User: The target is a DUF952 domain-containing protein from Bacteroidota.

Target sequence: MMLLHHIVTPEWWAKFEGLSHYESETLAQETFIHFSTPEQVEGTLNRFFVGVPRLILLHINQDLLEAELKFESAGDHGVFPHLYGKLNMSAVTQVEVIQPDTDGIWKR

Starting nanobody, numbered sequentially along the chain: QLQLVESGGGLVQAGGSLRLSCTASGSPYIMGWFRQGPGKEREFVAVINWLEDITYYVDSVKGRFTISRDNAKNTLYLQMNSLKSEDTAVYYCAAKNTASYSSFYWGKGTRVTVSS

Advisor: Everything said here about structure and binding comes from computed predictions, not measurements.

User: What do the binder mutations A99V and S102G do?

Advisor: They make binding far less likely, by the model. Binder Ala99 rests against target Val52, and the larger valine also reaches Thr9 and Phe49, while position 102 only grazes target Phe48 either way. Elsewhere, binder Ile30, Lys96 and Phe104 lose their packing, which may outweigh the gain. The starting design remains the parent sequence.

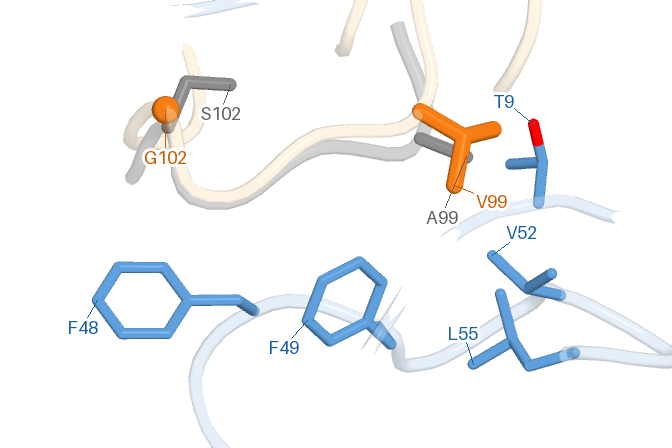
A99V and S102G near target Thr9, Phe48, Phe49 and Val52, with old side chains gray, new ones orange and target residues blue. In every panel, a dashed line is a polar contact in that particular model; the text follows the consensus of the predictions, so the two can differ.

User: What about Y29L with I54V?

Advisor: The model finds this variant more likely to bind, and it becomes the parent sequence. Binder position 29 has no stable contact either way, and Val54 meets target Pro53 as isoleucine does. Binder Lys62 gains contact with target Asp103, binder Glu52 nears the like-charged target Glu11, and binder Lys96 stops packing against target Phe48. These mixed changes don't clearly explain the gain.

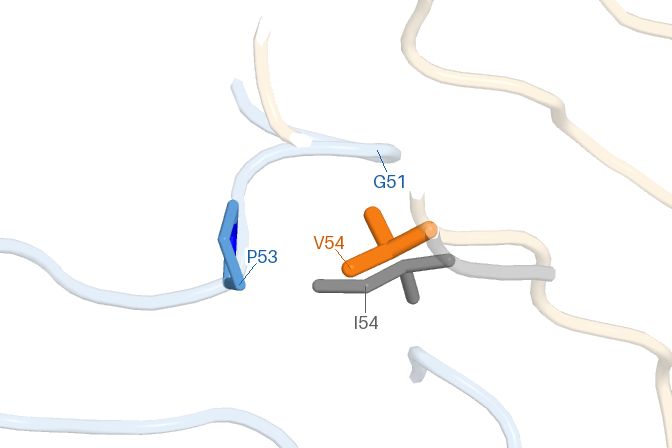
I54V beside target Gly51 and Pro53.

User: And V54I together with S102G?

Advisor: Binding is predicted to be less likely. Binder residue 54 still lies against target Pro53, and residue 102 still skims target Phe48, so the contacts offer no explanation. Glycine might loosen the binder's loop, but its effect isn't isolated.

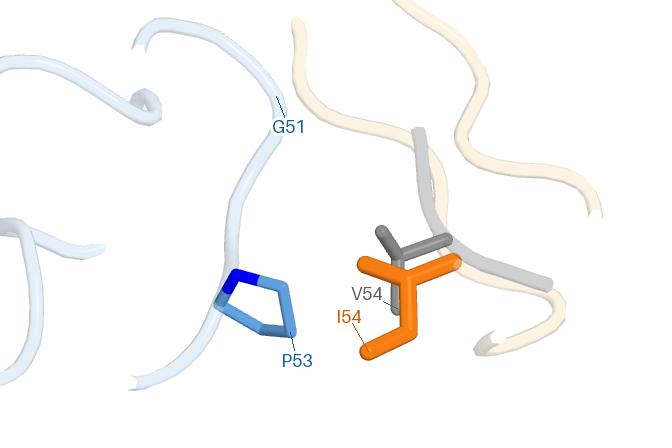
V54I next to target Gly51 and Pro53.

User: How do E52Q and Y56G fare?

Advisor: The modelled chance of binding drops sharply. Binder Gln52 keeps its contact with target Pro53 and removes the like charge near Glu11. However, binder Tyr56 covers target Gly51, Pro53, Pro100, Asp103 and Gly104, whereas glycine hardly reaches the last two. Losing that broad ring plausibly costs more than a new salt bridge between binder Lys62 and target Asp103 repays.

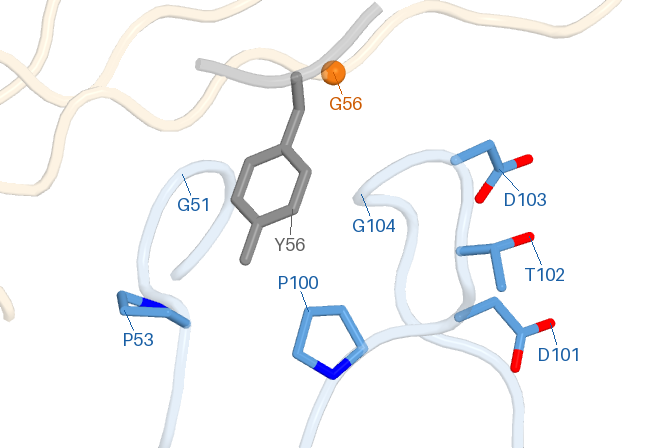
Y56G among target Gly51, Pro53, Pro100, Asp103 and Gly104.

User: What happens with N49M and Y101A?

Advisor: This variant is much less likely to bind, and the model cannot place it reliably. In the parent sequence, Asn49 hydrogen-bonds to the backbone of target Gly51. Binder Tyr101 nestles among target His6, Ile7, His34, Thr44, Phe48 and Phe49, and hydrogen-bonds to the Ile7 backbone. Both replacements remove polar groups, and alanine also removes the ring, so either could be responsible.

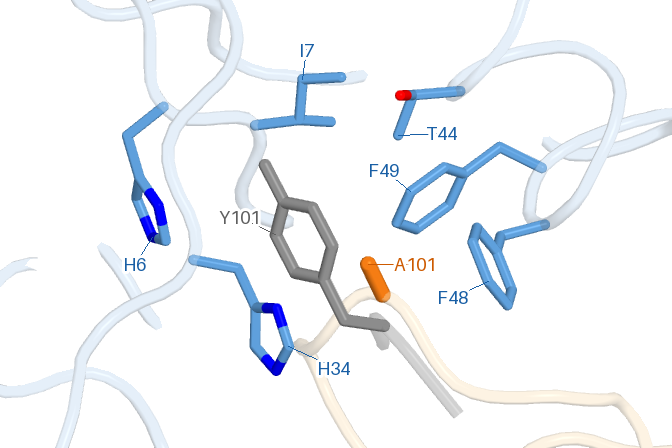
Y101A among target His6, Ile7, His34, Thr44, Phe48 and Phe49.

User: What does S103Y do alone?

Advisor: It lowers the predicted likelihood of binding. Binder Ser103 only brushes target Phe48, while tyrosine lies against both Arg47 and Phe48. The added contact brings no benefit, for reasons that aren't apparent.

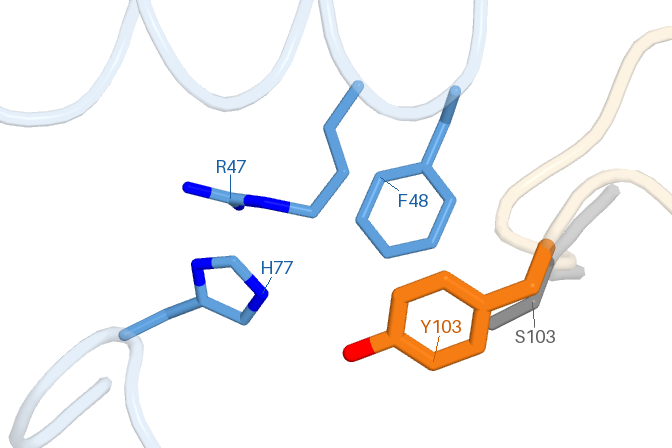
S103Y with target Arg47, Phe48 and His77.

User: And S103V, at the same position?

Advisor: Valine is also less likely to bind than serine, by the model. It turns the glancing touch on target Phe48 into real packing, so hydrophobic contact there seems insufficient by itself.

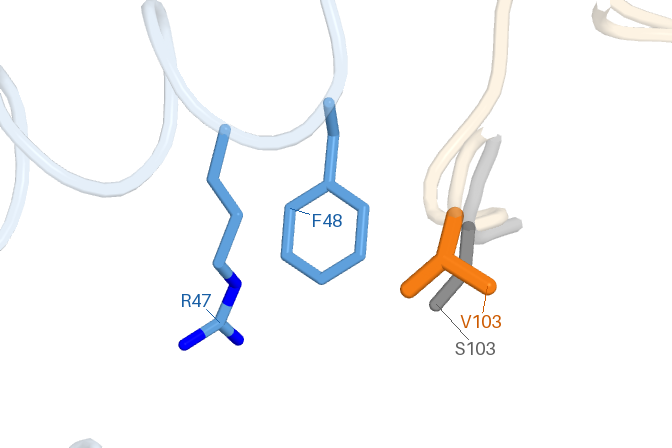
S103V beside target Arg47 and Phe48.

User: What comes of Y101K with F104L?

Advisor: Predicted binding becomes far less likely, with no dependable arrangement of the complex. Lysine puts a flexible, charged chain where binder Tyr101 fills a largely aromatic target pocket, and leucine replaces the ring resting on target Val50. The pocket is the likelier problem, though this pair cannot prove it.

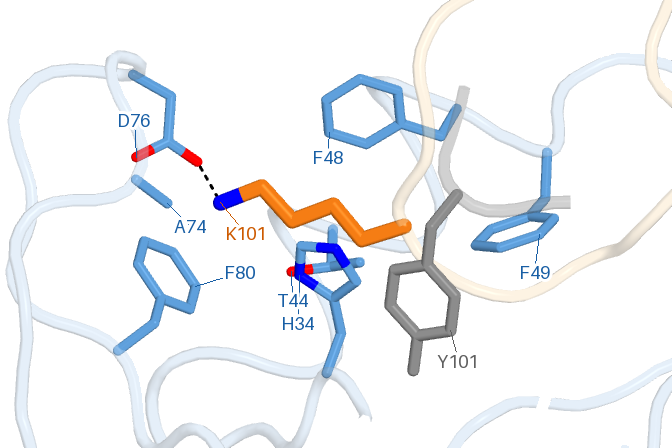
Y101K with target His34, Thr44, Phe48, Phe49 and Asp76.

User: How about L51I and F104P?

Advisor: Together they raise the modelled likelihood of binding, and both join the parent sequence. Binder position 51 has no consistent target contact. Binder Pro104 gives up phenylalanine's packing against target Val50 and just grazes Arg47, while binder Ile30, Val54 and Tyr56 each lose a contact. Those losses don't explain the improvement; proline may help by restricting the loop's shape.

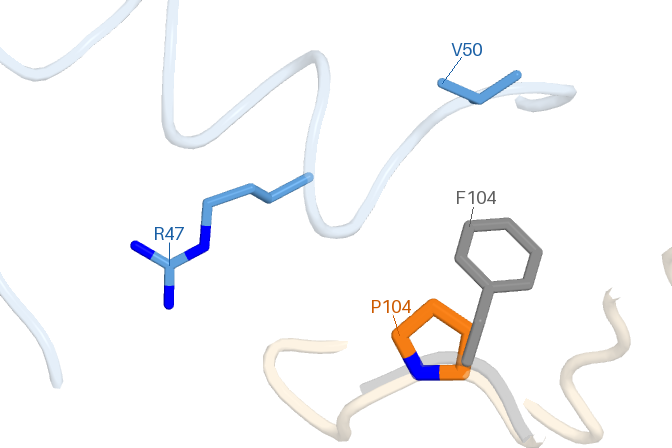
F104P near target Arg47 and Val50.

User: What about Y101M by itself?

Advisor: The model makes it far less likely to bind and finds no trustworthy placement. This isolates binder Tyr101. Methionine is hydrophobic, but lacks the flat ring and the hydroxyl, which suggests that the pocket around target Ile7, His34 and Phe49 needs more than a greasy side chain.

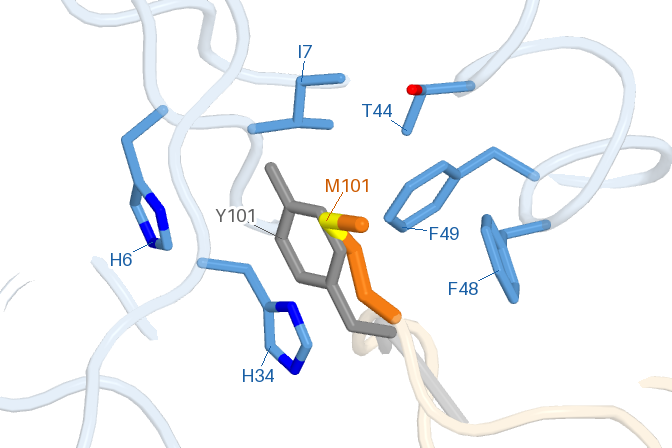
Y101M amid target His6, Ile7, His34 and Phe49.

User: And E52D plus S102D?

Advisor: Binding is much less likely in the prediction. The shorter binder Asp52 no longer sits near target Glu11, but almost loses Pro53. Binder Asp102, like serine, scarcely meets target Phe48. Binder Ile30 and Lys96 regain packing, to no avail. A charge beside the aromatic patch may be costly, though either mutation could be the cause.

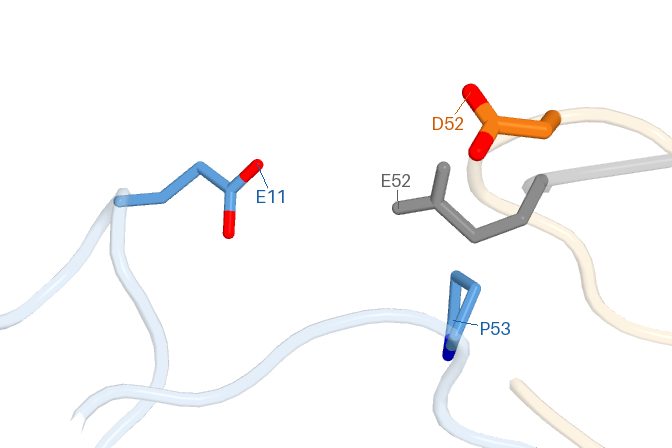
E52D with target Glu11 and Pro53.

User: What do K96D and Y101I give?

Advisor: They give a variant far less likely to bind, which the model cannot position with confidence. Binder Lys96 donates a hydrogen bond to the backbone of target Phe48, something an aspartate side chain cannot ordinarily do. Isoleucine likewise cannot reproduce binder Tyr101's ring or hydroxyl, so two anchors are probably disturbed.

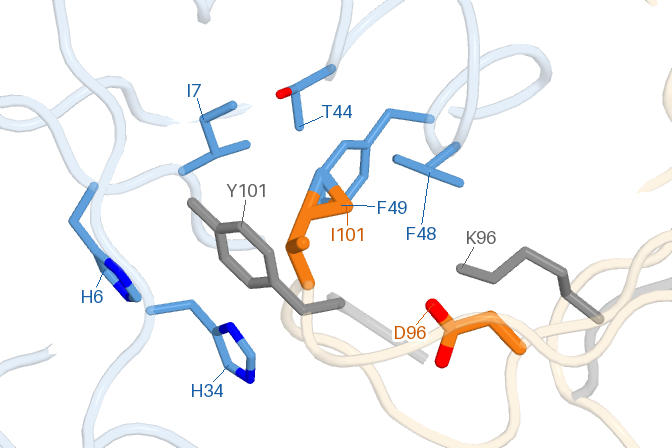
Y101I and K96D near target Ile7, His34, Phe48 and Phe49.

User: How does S103W turn out?

Advisor: It is more likely to bind, by the model, and enters the parent sequence. Tryptophan packs against target Phe48, which serine only brushes, and the binder shifts. Binder Ile30 now meets target Phe49, binder Phe44 moves from target Val50 to Arg47, and binder Asn49 hydrogen-bonds to the target's Val50 backbone. Binder Glu52 also leaves the like-charged target Glu11. Tyrosine and valine reach Phe48 without helping in an earlier parent sequence, so the benefit may lie in this repositioning.

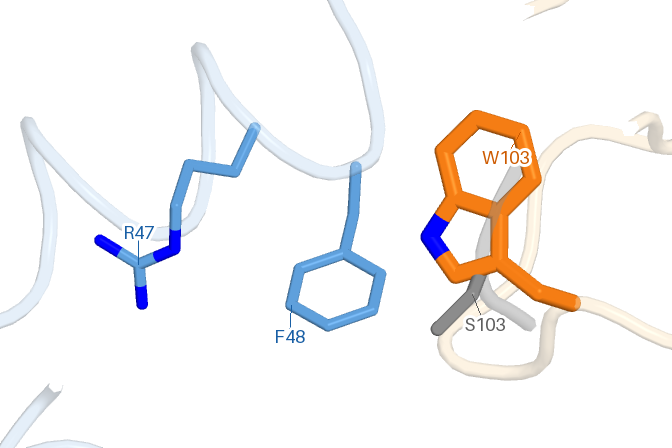
S103W beside target Arg47 and Phe48.

User: What is the effect of Y56D?

Advisor: The predicted likelihood of binding falls steeply. After the shift, binder Tyr56 lies against target Asn46 and Arg47, and aspartate keeps only Asn46. An acid might seem a natural partner for arginine, but no salt bridge appears, and the ring's broad surface seems more useful.

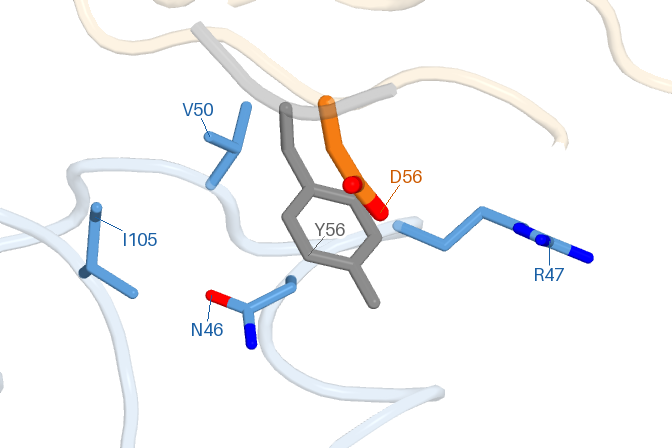
Y56D near target Asn46, Arg47, Val50 and Ile105.

User: And I51A with S102G?

Advisor: This pair is far less likely to bind, according to the model. Binder position 51 still has no lasting target contact, and position 102 trades faint touches on target Thr26 and Glu30 for one on Phe48. Such small changes explain little, so the cost may lie in the binder's internal packing or loop flexibility.

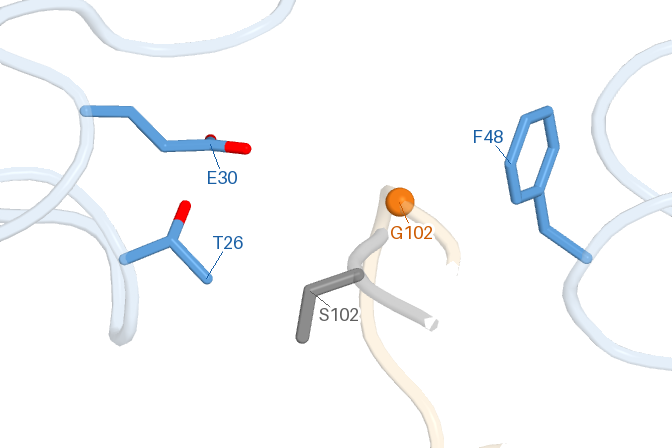
S102G with target Thr26, Glu30 and Phe48.

User: What does V54L do?

Advisor: It leaves the binder less likely to bind in the model. Binder Val54 now fits against target Val50, Gly51, Gly104 and Ile105, whereas leucine retains only Gly104. Both are hydrophobic, so valine's compact shape appears to matter.

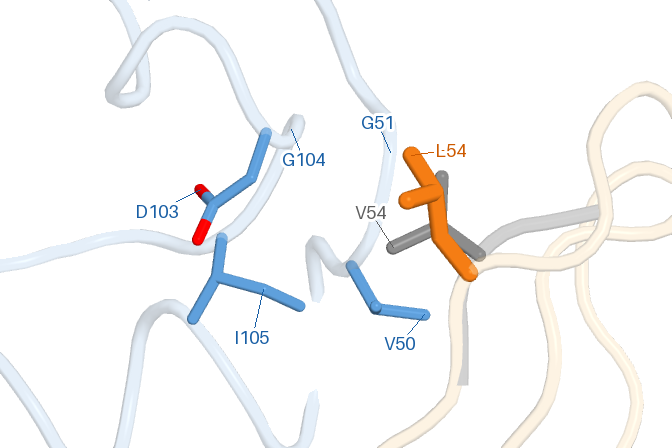
V54L among target Val50, Gly51, Gly104 and Ile105.

User: What about T98S?

Advisor: Binding is predicted to be about as likely as before, and the parent sequence keeps threonine. Either residue only skims target Glu25, so the methyl group seems unimportant. Binder Y56's ring gains a contact with target Ile105 without evident benefit.

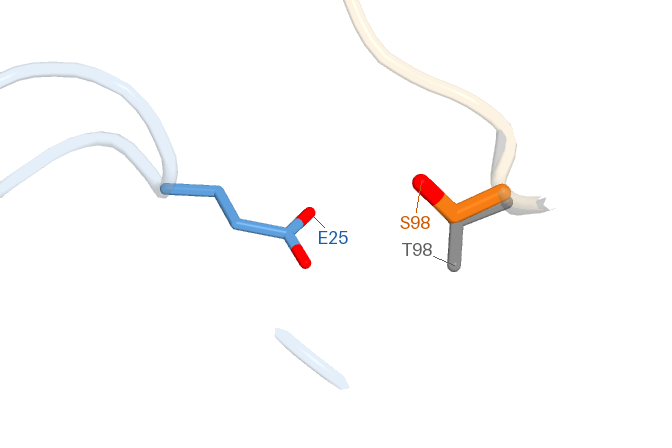
T98S beside target Glu25.

User: How do V54I and Y101P fare together?

Advisor: The model rates them less likely to bind. Binder Ile54, like leucine, keeps only target Gly104. Binder Pro101 still meets target His34 and Phe49, but loses His6, Ile7, Thr44 and the backbone hydrogen bond. Both sites lose contacts, so both may contribute.

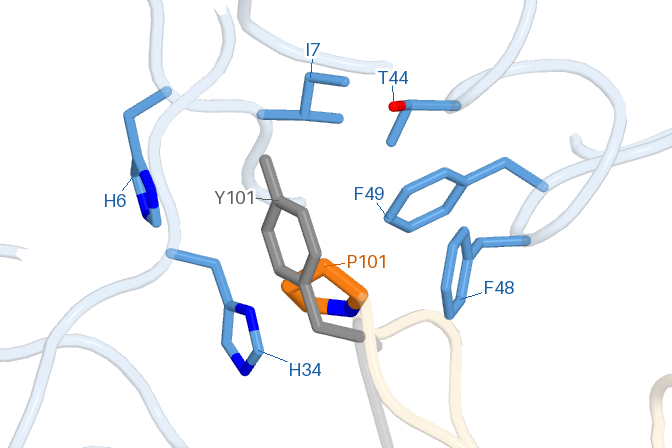
Y101P among target His6, Ile7, His34, Thr44 and Phe49.

User: And I30L with A99V?

Advisor: The modelled likelihood of binding is essentially unchanged, so the parent sequence stays. Binder Leu30 exchanges isoleucine's packing against target Phe49 for light touches on Phe48, Phe49 and Val50. Binder Val99 adds target Thr9 to alanine's contacts with Phe49 and Val52. The effects may cancel, or both may be small.

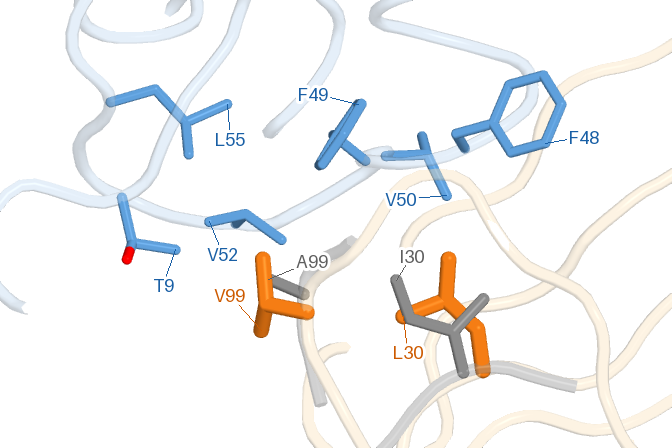
A99V and I30L near target Thr9, Phe48, Phe49, Val50 and Val52.

User: Which design is best overall?

Advisor: The one carrying Y29L, L51I, I54V, S103W and F104P. By the model, it is far more likely to bind than the starting nanobody, and its interface is predicted with confidence.

Final sequence: QLQLVESGGGLVQAGGSLRLSCTASGSPLIMGWFRQGPGKEREFVAVINWIEDVTYYVDSVKGRFTISRDNAKNTLYLQMNSLKSEDTAVYYCAAKNTASYSWPYWGKGTRVTVSS

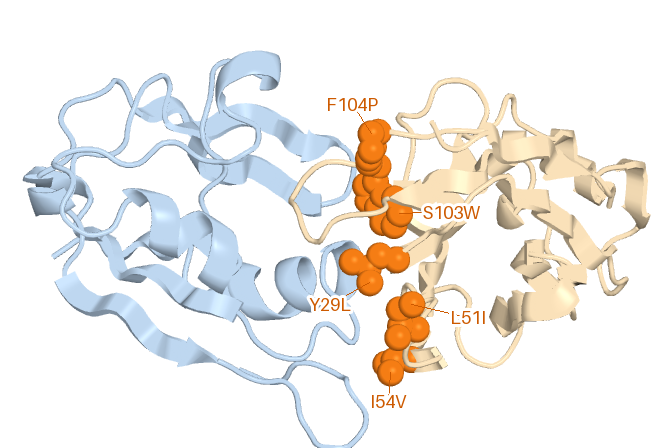
The whole final complex, with the target pale blue, the binder pale orange and side chains that differ from the start as orange spheres.

User: What does this target want from a binder?

Advisor: The predictions favor aromatic and compact hydrophobic side chains around the target stretch from Asn46 to Val52, supported by hydrogen bonds to its backbone. The clearest preference is tyrosine at binder position 101, filling the pocket of target His6, Ile7, His34, Thr44 and Phe49. They also favor binder Tyr56 against target Asn46 and Arg47, binder Trp103 against target Phe48, and binder Val54 between target Val50 and Ile105.

Binder Asn49 and Lys96 supply hydrogen bonds to the backbone of target Val50 and Phe48, though neither is tested alone. Binder Leu29, Ile51 and Pro104 arrive in paired mutations, so their individual value is uncertain.

In the binder, the predictions argue against replacing Tyr56 or Tyr101, enlarging Val54, or placing tyrosine or valine at 103. Every variant that replaces Ser102 also fares worse, although always alongside another mutation. Extra contact alone is a poor guide to predicted binding here, where side-chain shape and the way the binder sits appear to matter more.